# An antibody Fv against ComR, mutation by mutation

The target is ComR, an HTH-type transcriptional repressor. The site spans a helix from Ala71 to Leu83, the loop from Ser84 to Ser87, and a second helical stretch from Leu140 to Ala151, with Glu153 just beyond.

Target sequence: MIQNTARPVGRPRSFDETGALEKATQVFWSKGYDGVTIDDLVAGMGVGRPSLYAVFGDKRAIFLRVLKAYAERKGALAAKALLSPQSLRDSIADFLRYAVESATEKGSARGCLMMCVAPVVDDAEVRKFLQNAVAGGAALVEGRLRDGITAGEIPADFPVAVRATQVTDFARSLTMRAQIGTPRKTLLREAEEAADLVLLPRRA

Starting Fv: VH: QVQLVQSGAEVKKPGSSVKVSCKASGGIFSDIDIIWVRQAPGQGLEWMGRIDPGNGNTNYAQKFQGRVTITADKSTTTAYMELSSLRSEDTAVYYCARWTVTAEGIESGDWGQGTLVTVSS VL: DIQMTQSPSTLSASVGDRVTITCRASQSIASFLAWYQQKPGKAPKLLIYKATNLQSGVPSRFSGSGSGTEFTLTISSLQPDDFATYYCQQLHLYPATFGQGTKLEIK

This is the structural model for those sequences.
Amino acid sequence: MIQNTARPVGRPRSFDETGALEKATQVFWSKGYDGVTIDDLVAGMGVGRPSLYAVFGDKRAIFLRVLKAYAERKGALAAKALLSPQSLRDSIADFLRYAVESATEKGSARGCLMMCVAPVVDDAEVRKFLQNAVAGGAALVEGRLRDGITAGEIPADFPVAVRATQVTDFARSLTMRAQIGTPRKTLLREAEEAADLVLLPRRA
Amino acid sequence: QVQLVQSGAEVKKPGSSVKVSCKASGGIFSDIDIIWVRQAPGQGLEWMGRIDPGNGNTNYAQKFQGRVTITADKSTTTAYMELSSLRSEDTAVYYCARWTVTAEGIESGDWGQGTLVTVSS
Amino acid sequence: DIQMTQSPSTLSASVGDRVTITCRASQSIASFLAWYQQKPGKAPKLLIYKATNLQSGVPSRFSGSGSGTEFTLTISSLQPDDFATYYCQQLHLYPATFGQGTKLEIK
């Protein structure tokens, strides 16, 4: 006997919220914010319209949940790459390598939701979220560089603020080039070389 | 929040191999690192290695390089540590633990219960 | 490999005492250091991570300090539950080596 998947009015939730948000991420990524309809989300997430509104809210609320969950997970994995027990050089290389691997992940759209979809959304809360995320990424790299000074891996006068910005700029450039089709192998090589470049001392 | 349950105690002969399992529940298995630490009777903690289940990358302590193999099975959320060419000095309790890397550092707050491996003739 | 040396190896103390345990790294590890408590027959319990951060659920009488090569775990007023073995671990470079341990015993 197969249970009817249509939802009667007032029934408890019967679906995987995390899985539904992951599917919503792909819908927004493929169509952009303005191009997505509630019907697209219903179809992609595999939930009925009343459940979608009750659990997630309207299109804007769903996008914000998608964006925050995406950023939180990608940020945690980027932090893992940067902050695992390795030399400063290898930590920077792994951070950049993660950006490439994430942006070229098989079975997903190339690039990054935060760089490809969210920046063109005309919404103050989305803009503020992105500003905080960019600042947070730069701060994370700056912290790792300062730990490198304390560990004697780079000199005390190393220009940590500028170089942290350059590292995060490299990561964004690699991600954008992945989106437009640059091969993964090429981007991985460039990530490796960028790690060496960004750690060069200031010229006297 | 993440529970780690290890396989039971084992008695092994010198020259053989042992494979200890570490089943994780809770969290996202591919997003955490699993580390292996051992402790011989009356001795301190000894770091053996780690695996990132998300990409399969491993790091081993040089002492165990060539004898240890750490693997992970995402479909069963289980990590394994295999130690070969066993000697009596390998008698120890073997622990797995979850590392979570954050901006404030590495937190290793979730440990398995330990697996006693006894190597004797 | 980075060697971690703890001192003392054994420490006798009474309830209410202020106790310090030190850990020295063979090279700078910045602040990449954790402290653990272990009781007989049990897995280690994380107390402090990144040298100074108190793990959730750990009593505030525990504190960590130091950076570079020298680190200290302090128990401000020793309680009966605190008699255990304590380990430091560096997390700067693989292999993530432990100190040899400090056994804290009742006097």

All structures and binding outcomes here come from computer prediction, and none has been measured experimentally. Numbering is sequential along each chain. Antibody residues carry a VH or VL label, and other residues belong to ComR. Each mutant is compared with the template, the best design so far.

At the start, VH aspartates pair with Arg73 and Lys80, CDR-H3 and CDR-L3 meet around Pro85, and VL covers the Asp147 region.

## CDR-L3 and the VH loops

What follows from changing VL histidine 92 to phenylalanine in CDR-L3? Predicted binding is improved, and this mutant becomes the template. Both residues make a backbone hydrogen bond with Gln86, but the phenyl ring also rests against Ala151 and Glu153, plausibly burying more surface. Elsewhere, VH Ile28 comes to lie against Arg73.

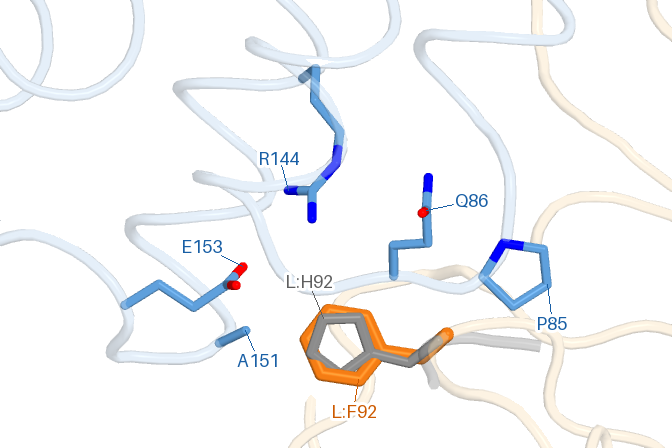
VL histidine 92 to phenylalanine near Gln86, Ala151 and Glu153, with the old side chain gray, the new one orange and target residues blue. In every panel, a dashed line is a polar contact in that particular model; the description keeps to bonds found in a majority of the models.

How does a mutant combining VH isoleucine 28 to asparagine, VH isoleucine 106 to valine and VL alanine 96 to leucine fare? It ranks worse and is dropped. The isoleucines lie against Arg73 and Leu83, respectively, which their replacements only graze. VL Leu96 newly reaches Pro85, but VL Phe92 loses its bond to Gln86. Reduced nonpolar contact may contribute, though no single mutation can be blamed.

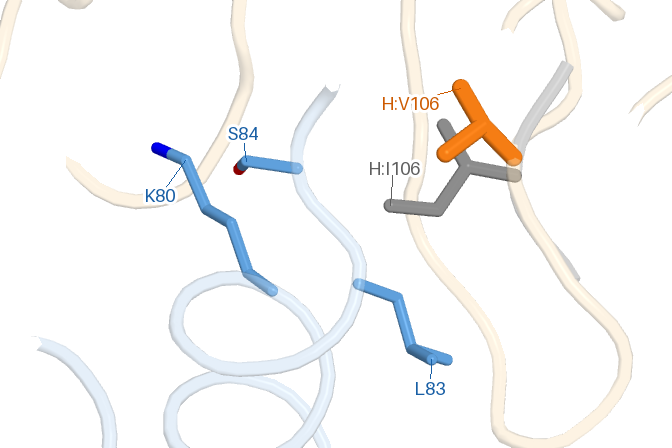
VH isoleucine 106 to valine, with Lys80, Leu83 and Ser84.

What about VH isoleucine 32 to glycine in CDR-H1? Predicted binding is essentially unchanged, so the template stays. Either residue only brushes Lys80, suggesting that this side chain contributes little. VH Asp31 loses a backbone hydrogen bond to Lys80, while VL Phe32 gains contact with Leu83.

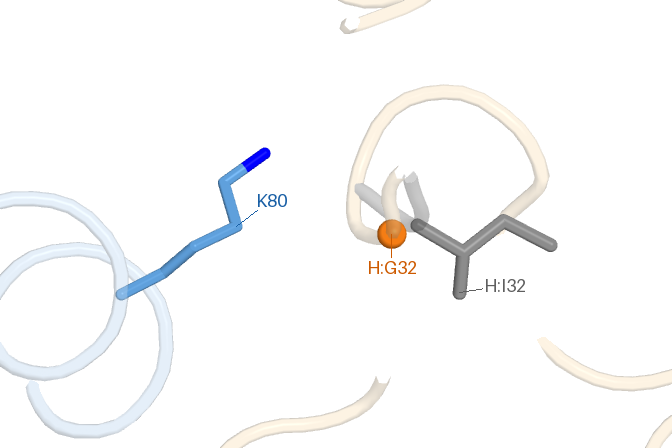
VH isoleucine 32 to glycine, beside Lys80.

## CDR-L2 and the edges of the site

Does VL asparagine 53 to serine alter the picture? The mutant ranks about the same and is not kept. Neither small polar residue makes lasting contact with ComR, which probably explains the indifference.

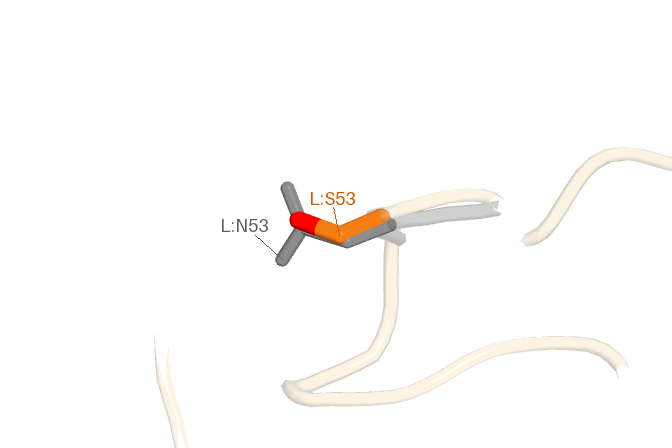
VL asparagine 53 to serine, with no target residue near enough to draw.

What happens with VH serine 30 to arginine, VH aspartate 52 to glutamate and VL serine 28 to glutamine together? The modelled interaction gets weaker, and the template stands. VH Glu52 gives up the aspartate's salt bridge to Lys80, instead meeting Arg97 and Tyr98 close to the negative Asp94. Where serine only skims Arg73, VH Arg30 brings a like charge near it, while pairing with Glu105. VL Gln28 keeps the hydrogen bond to the Thr150 backbone. The new salt bridges may not offset the lost one and the repulsion.

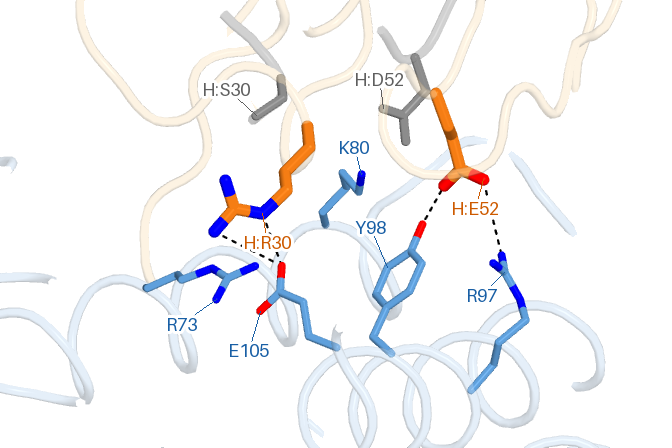
VH aspartate 52 to glutamate and VH serine 30 to arginine, with Arg73, Lys80, Arg97, Tyr98 and Glu105.

## Around Pro85 and Gln86

How does VL phenylalanine 92 to leucine compare? Predicted affinity falls, so phenylalanine stays. Leucine preserves the backbone bond to Gln86 but misses Ala151 and Glu153, and VL Tyr94 loses a backbone hydrogen bond with Pro85. Being hydrophobic is apparently not enough here, and a flat ring may fit better.

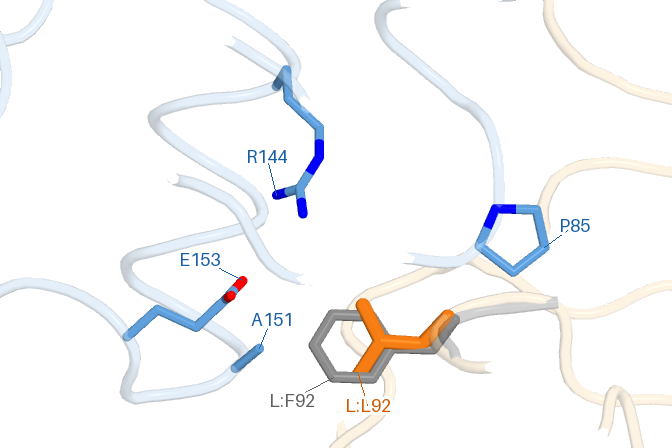
VL phenylalanine 92 to leucine, with Pro85, Arg144, Ala151 and Glu153.

What comes of joining VH isoleucine 32 to glycine with VH serine 108 to arginine and VL leucine 91 to asparagine? Predicted affinity rises, and all three enter the template. Direct contacts do not explain it: before and after, VH 32 only skims Lys80, VL 91 only skims Pro85, and VH 108 has no stable partner. CDR-H3 may settle differently, since VH Trp99 now meets Leu83 in place of VH Ile106, and VH Ala103 reaches Gly75. The glycine was neutral alone, and the credit cannot be divided.

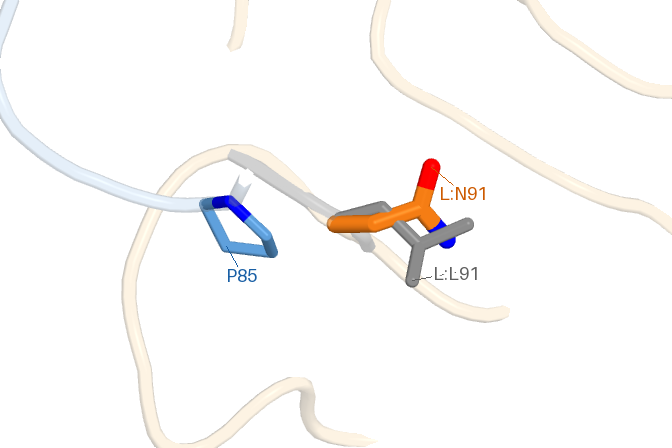
VL leucine 91 to asparagine, next to Pro85.

## The two helical stretches

What is the effect of VH aspartate 33 to serine, VH alanine 103 to isoleucine and VL serine 28 to arginine? Together they are expected to hurt, and they are discarded. VH Ser33 cannot replace the salt bridge to Lys80. VH Ile103 still touches Gly75 but loses alanine's backbone hydrogen bond to Glu72, and VL Arg28 loses serine's bond to Thr150. VH Asp31 also drops its salt bridge with Arg73. Any of these polar losses could matter.

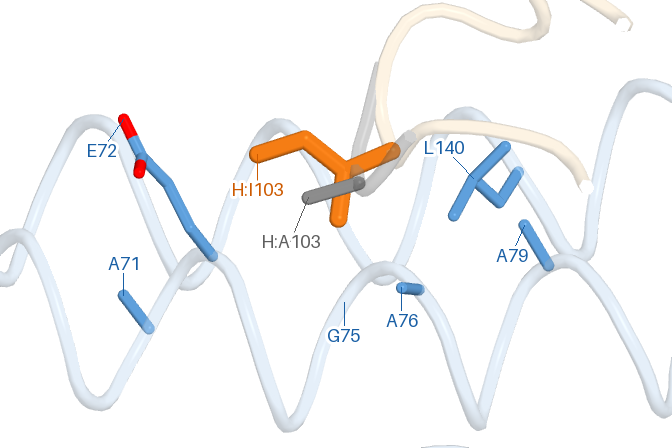
VH alanine 103 to isoleucine, with Glu72, Gly75, Ala76 and Leu140.

How does the Fv respond to VH aspartate 31 to tyrosine, VL lysine 50 to leucine and VL tyrosine 94 to valine? It ranks far worse, leaving the template in place. VH Tyr31 touches Ala76 and hydrogen-bonds to Arg73, but the salt bridge there is gone. VL Leu50 cannot pair with Asp147 as lysine does, and VH Asp33 loses Lys80 too. VL Val94 still contacts Pro85. Losing charge pairs across the site is the likeliest cause.

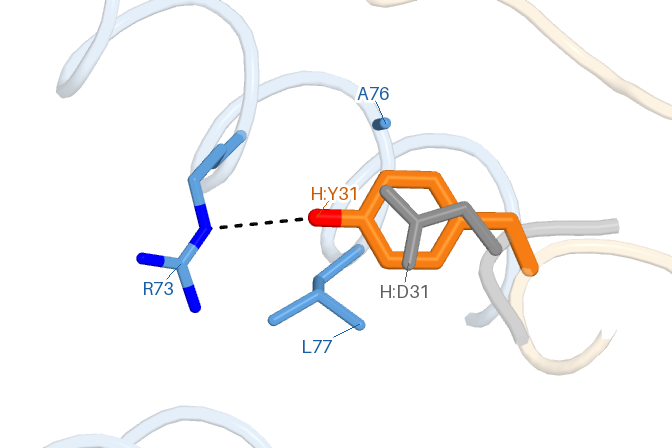
VH aspartate 31 to tyrosine, with Arg73, Ala76 and Leu77.

And VL phenylalanine 32 to histidine in CDR-L1? Predicted binding is reduced, and the mutation is set aside. The phenyl ring lies against Arg144 and Asp147, whereas histidine exchanges that contact for a hydrogen bond to Asp147. Several CDR-H1 contacts also fade. Even these charged residues seem better served by a nonpolar ring.

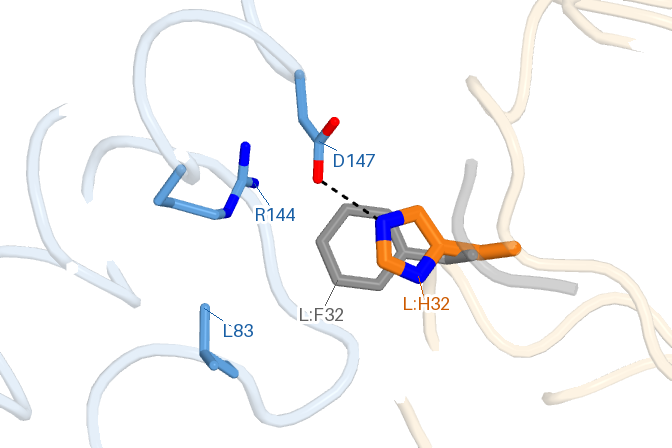
VL phenylalanine 32 to histidine, with Leu83, Arg144 and Asp147.

## CDR-H3 and the VL loops

Where does VH alanine 103 to methionine leave the design? Predicted affinity holds about level, and alanine is retained. Methionine keeps contact with Glu72 and Gly75 and extends to Ala133, but loses the backbone hydrogen bond to Glu72. VH Glu104 also no longer sits near that like charge. Gains and losses may cancel.

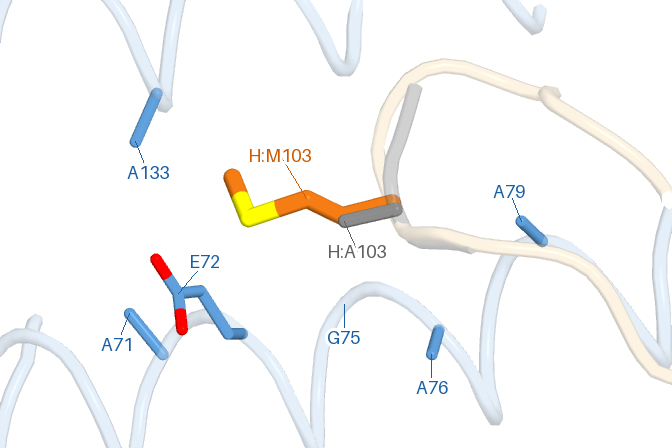
VH alanine 103 to methionine, with Glu72, Gly75 and Ala133.

What does returning VL phenylalanine 92 to histidine do on this template? The modelled interaction is about as strong, and phenylalanine remains. Histidine keeps the Gln86 backbone bond while giving up Ala151 and Glu153. Those contacts therefore seem dispensable here, and phenylalanine's earlier advantage may depend on the surrounding sequence.

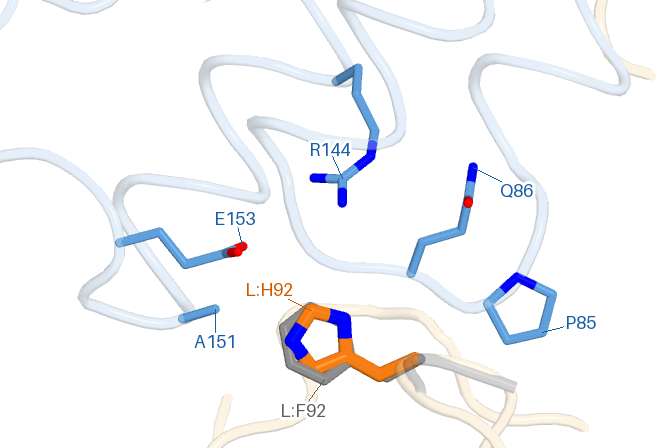
VL phenylalanine 92 to histidine, with Gln86, Ala151 and Glu153.

What results from VH alanine 103 to isoleucine, VH glycine 105 to serine and VL tyrosine 94 to arginine? Predicted binding is sharply reduced, and none is carried forward. VH Ile103 reaches Leu140 but again loses Glu72. VH Ser105 lacks glycine's faint contact with Leu83 and Leu140. VL Arg94 still touches Pro85 and adds a hydrogen bond to its backbone. These contacts hardly explain so large a drop, though a branched residue and the loss of glycine could strain CDR-H3.

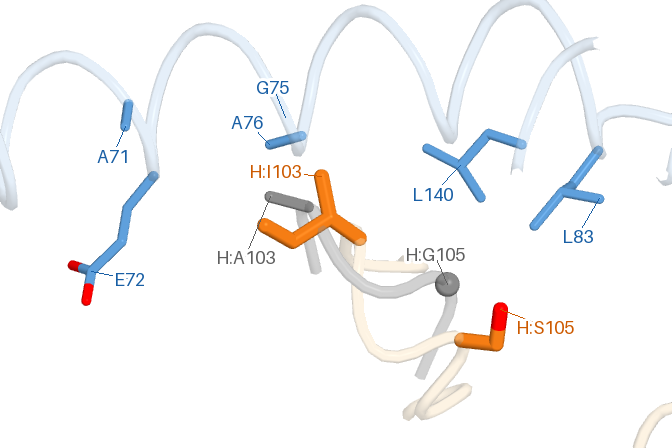
VH alanine 103 to isoleucine and VH glycine 105 to serine, with Glu72, Gly75, Leu83 and Leu140.

What do VH aspartate 33 to threonine, VH valine 101 to glutamine and VL alanine 30 to leucine do together? Predicted affinity falls steeply, and the template is kept. The mutant cannot be placed reliably on ComR, so its contacts are unknown. In the template, VH Asp33 pairs with Lys80, VH Val101 rests on Ala79 and Lys80, and VL Ala30 fits against Asp147 and Thr150. Lost charge, added polarity or crowding could each contribute.

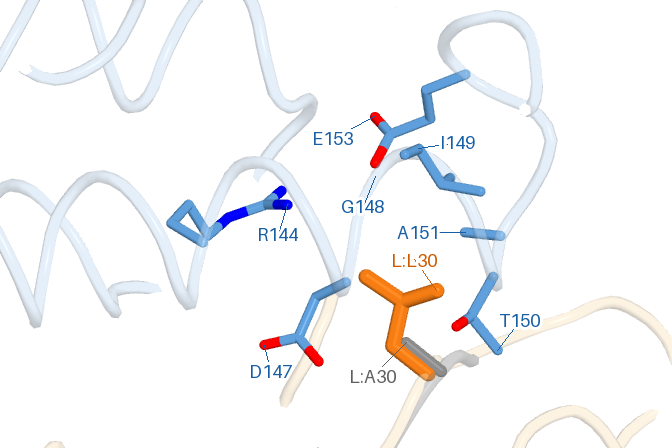
VL alanine 30 to leucine, overlaid on the template's pose, with Arg144, Asp147, Thr150 and Ala151.

## The whole interface

The best design carries VH isoleucine 32 to glycine, VH serine 108 to arginine, VL leucine 91 to asparagine and VL histidine 92 to phenylalanine. It ranks far better than the start, with a confidently modelled interface.

Final Fv: VH: QVQLVQSGAEVKKPGSSVKVSCKASGGIFSDGDIIWVRQAPGQGLEWMGRIDPGNGNTNYAQKFQGRVTITADKSTTTAYMELSSLRSEDTAVYYCARWTVTAEGIERGDWGQGTLVTVSS VL: DIQMTQSPSTLSASVGDRVTITCRASQSIASFLAWYQQKPGKAPKLLIYKATNLQSGVPSRFSGSGSGTEFTLTISSLQPDDFATYYCQQNFLYPATFGQGTKLEIK

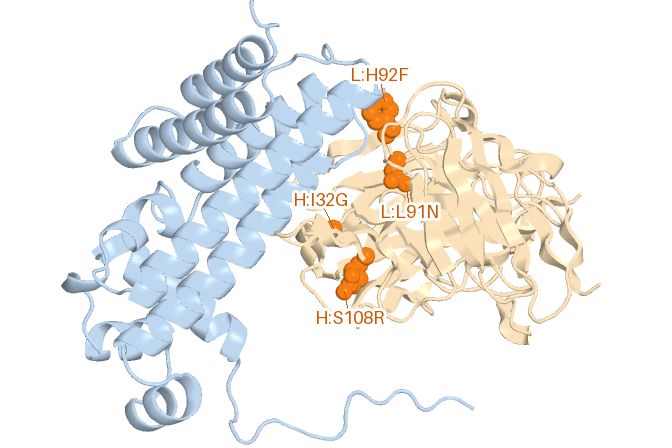
The final complex, with ComR pale blue, the Fv pale orange and side chains that differ from the start as orange spheres.

The predictions favor complementary charges: aspartates at VH 31, 33 and 52 facing Arg73 and Lys80, and lysine at VL 50 facing Asp147. Every mutant replacing one ranks worse, although each also carries other mutations.

They also favor nonpolar cover, most clearly phenylalanine at VL 32 against Arg144 and Asp147, and a ring at VL 92, which bonds to Gln86 through its backbone. The best design keeps VH Trp99 and VH Val101 around Lys80, and VL Tyr94 on Pro85. VH 103 accepts alanine or methionine.

The predictions argue against histidine at VL 32 and leucine at VL 92. More tentatively, they disfavor breaking the salt bridges, adding positive charge beside Arg73, and placing isoleucine at VH 103.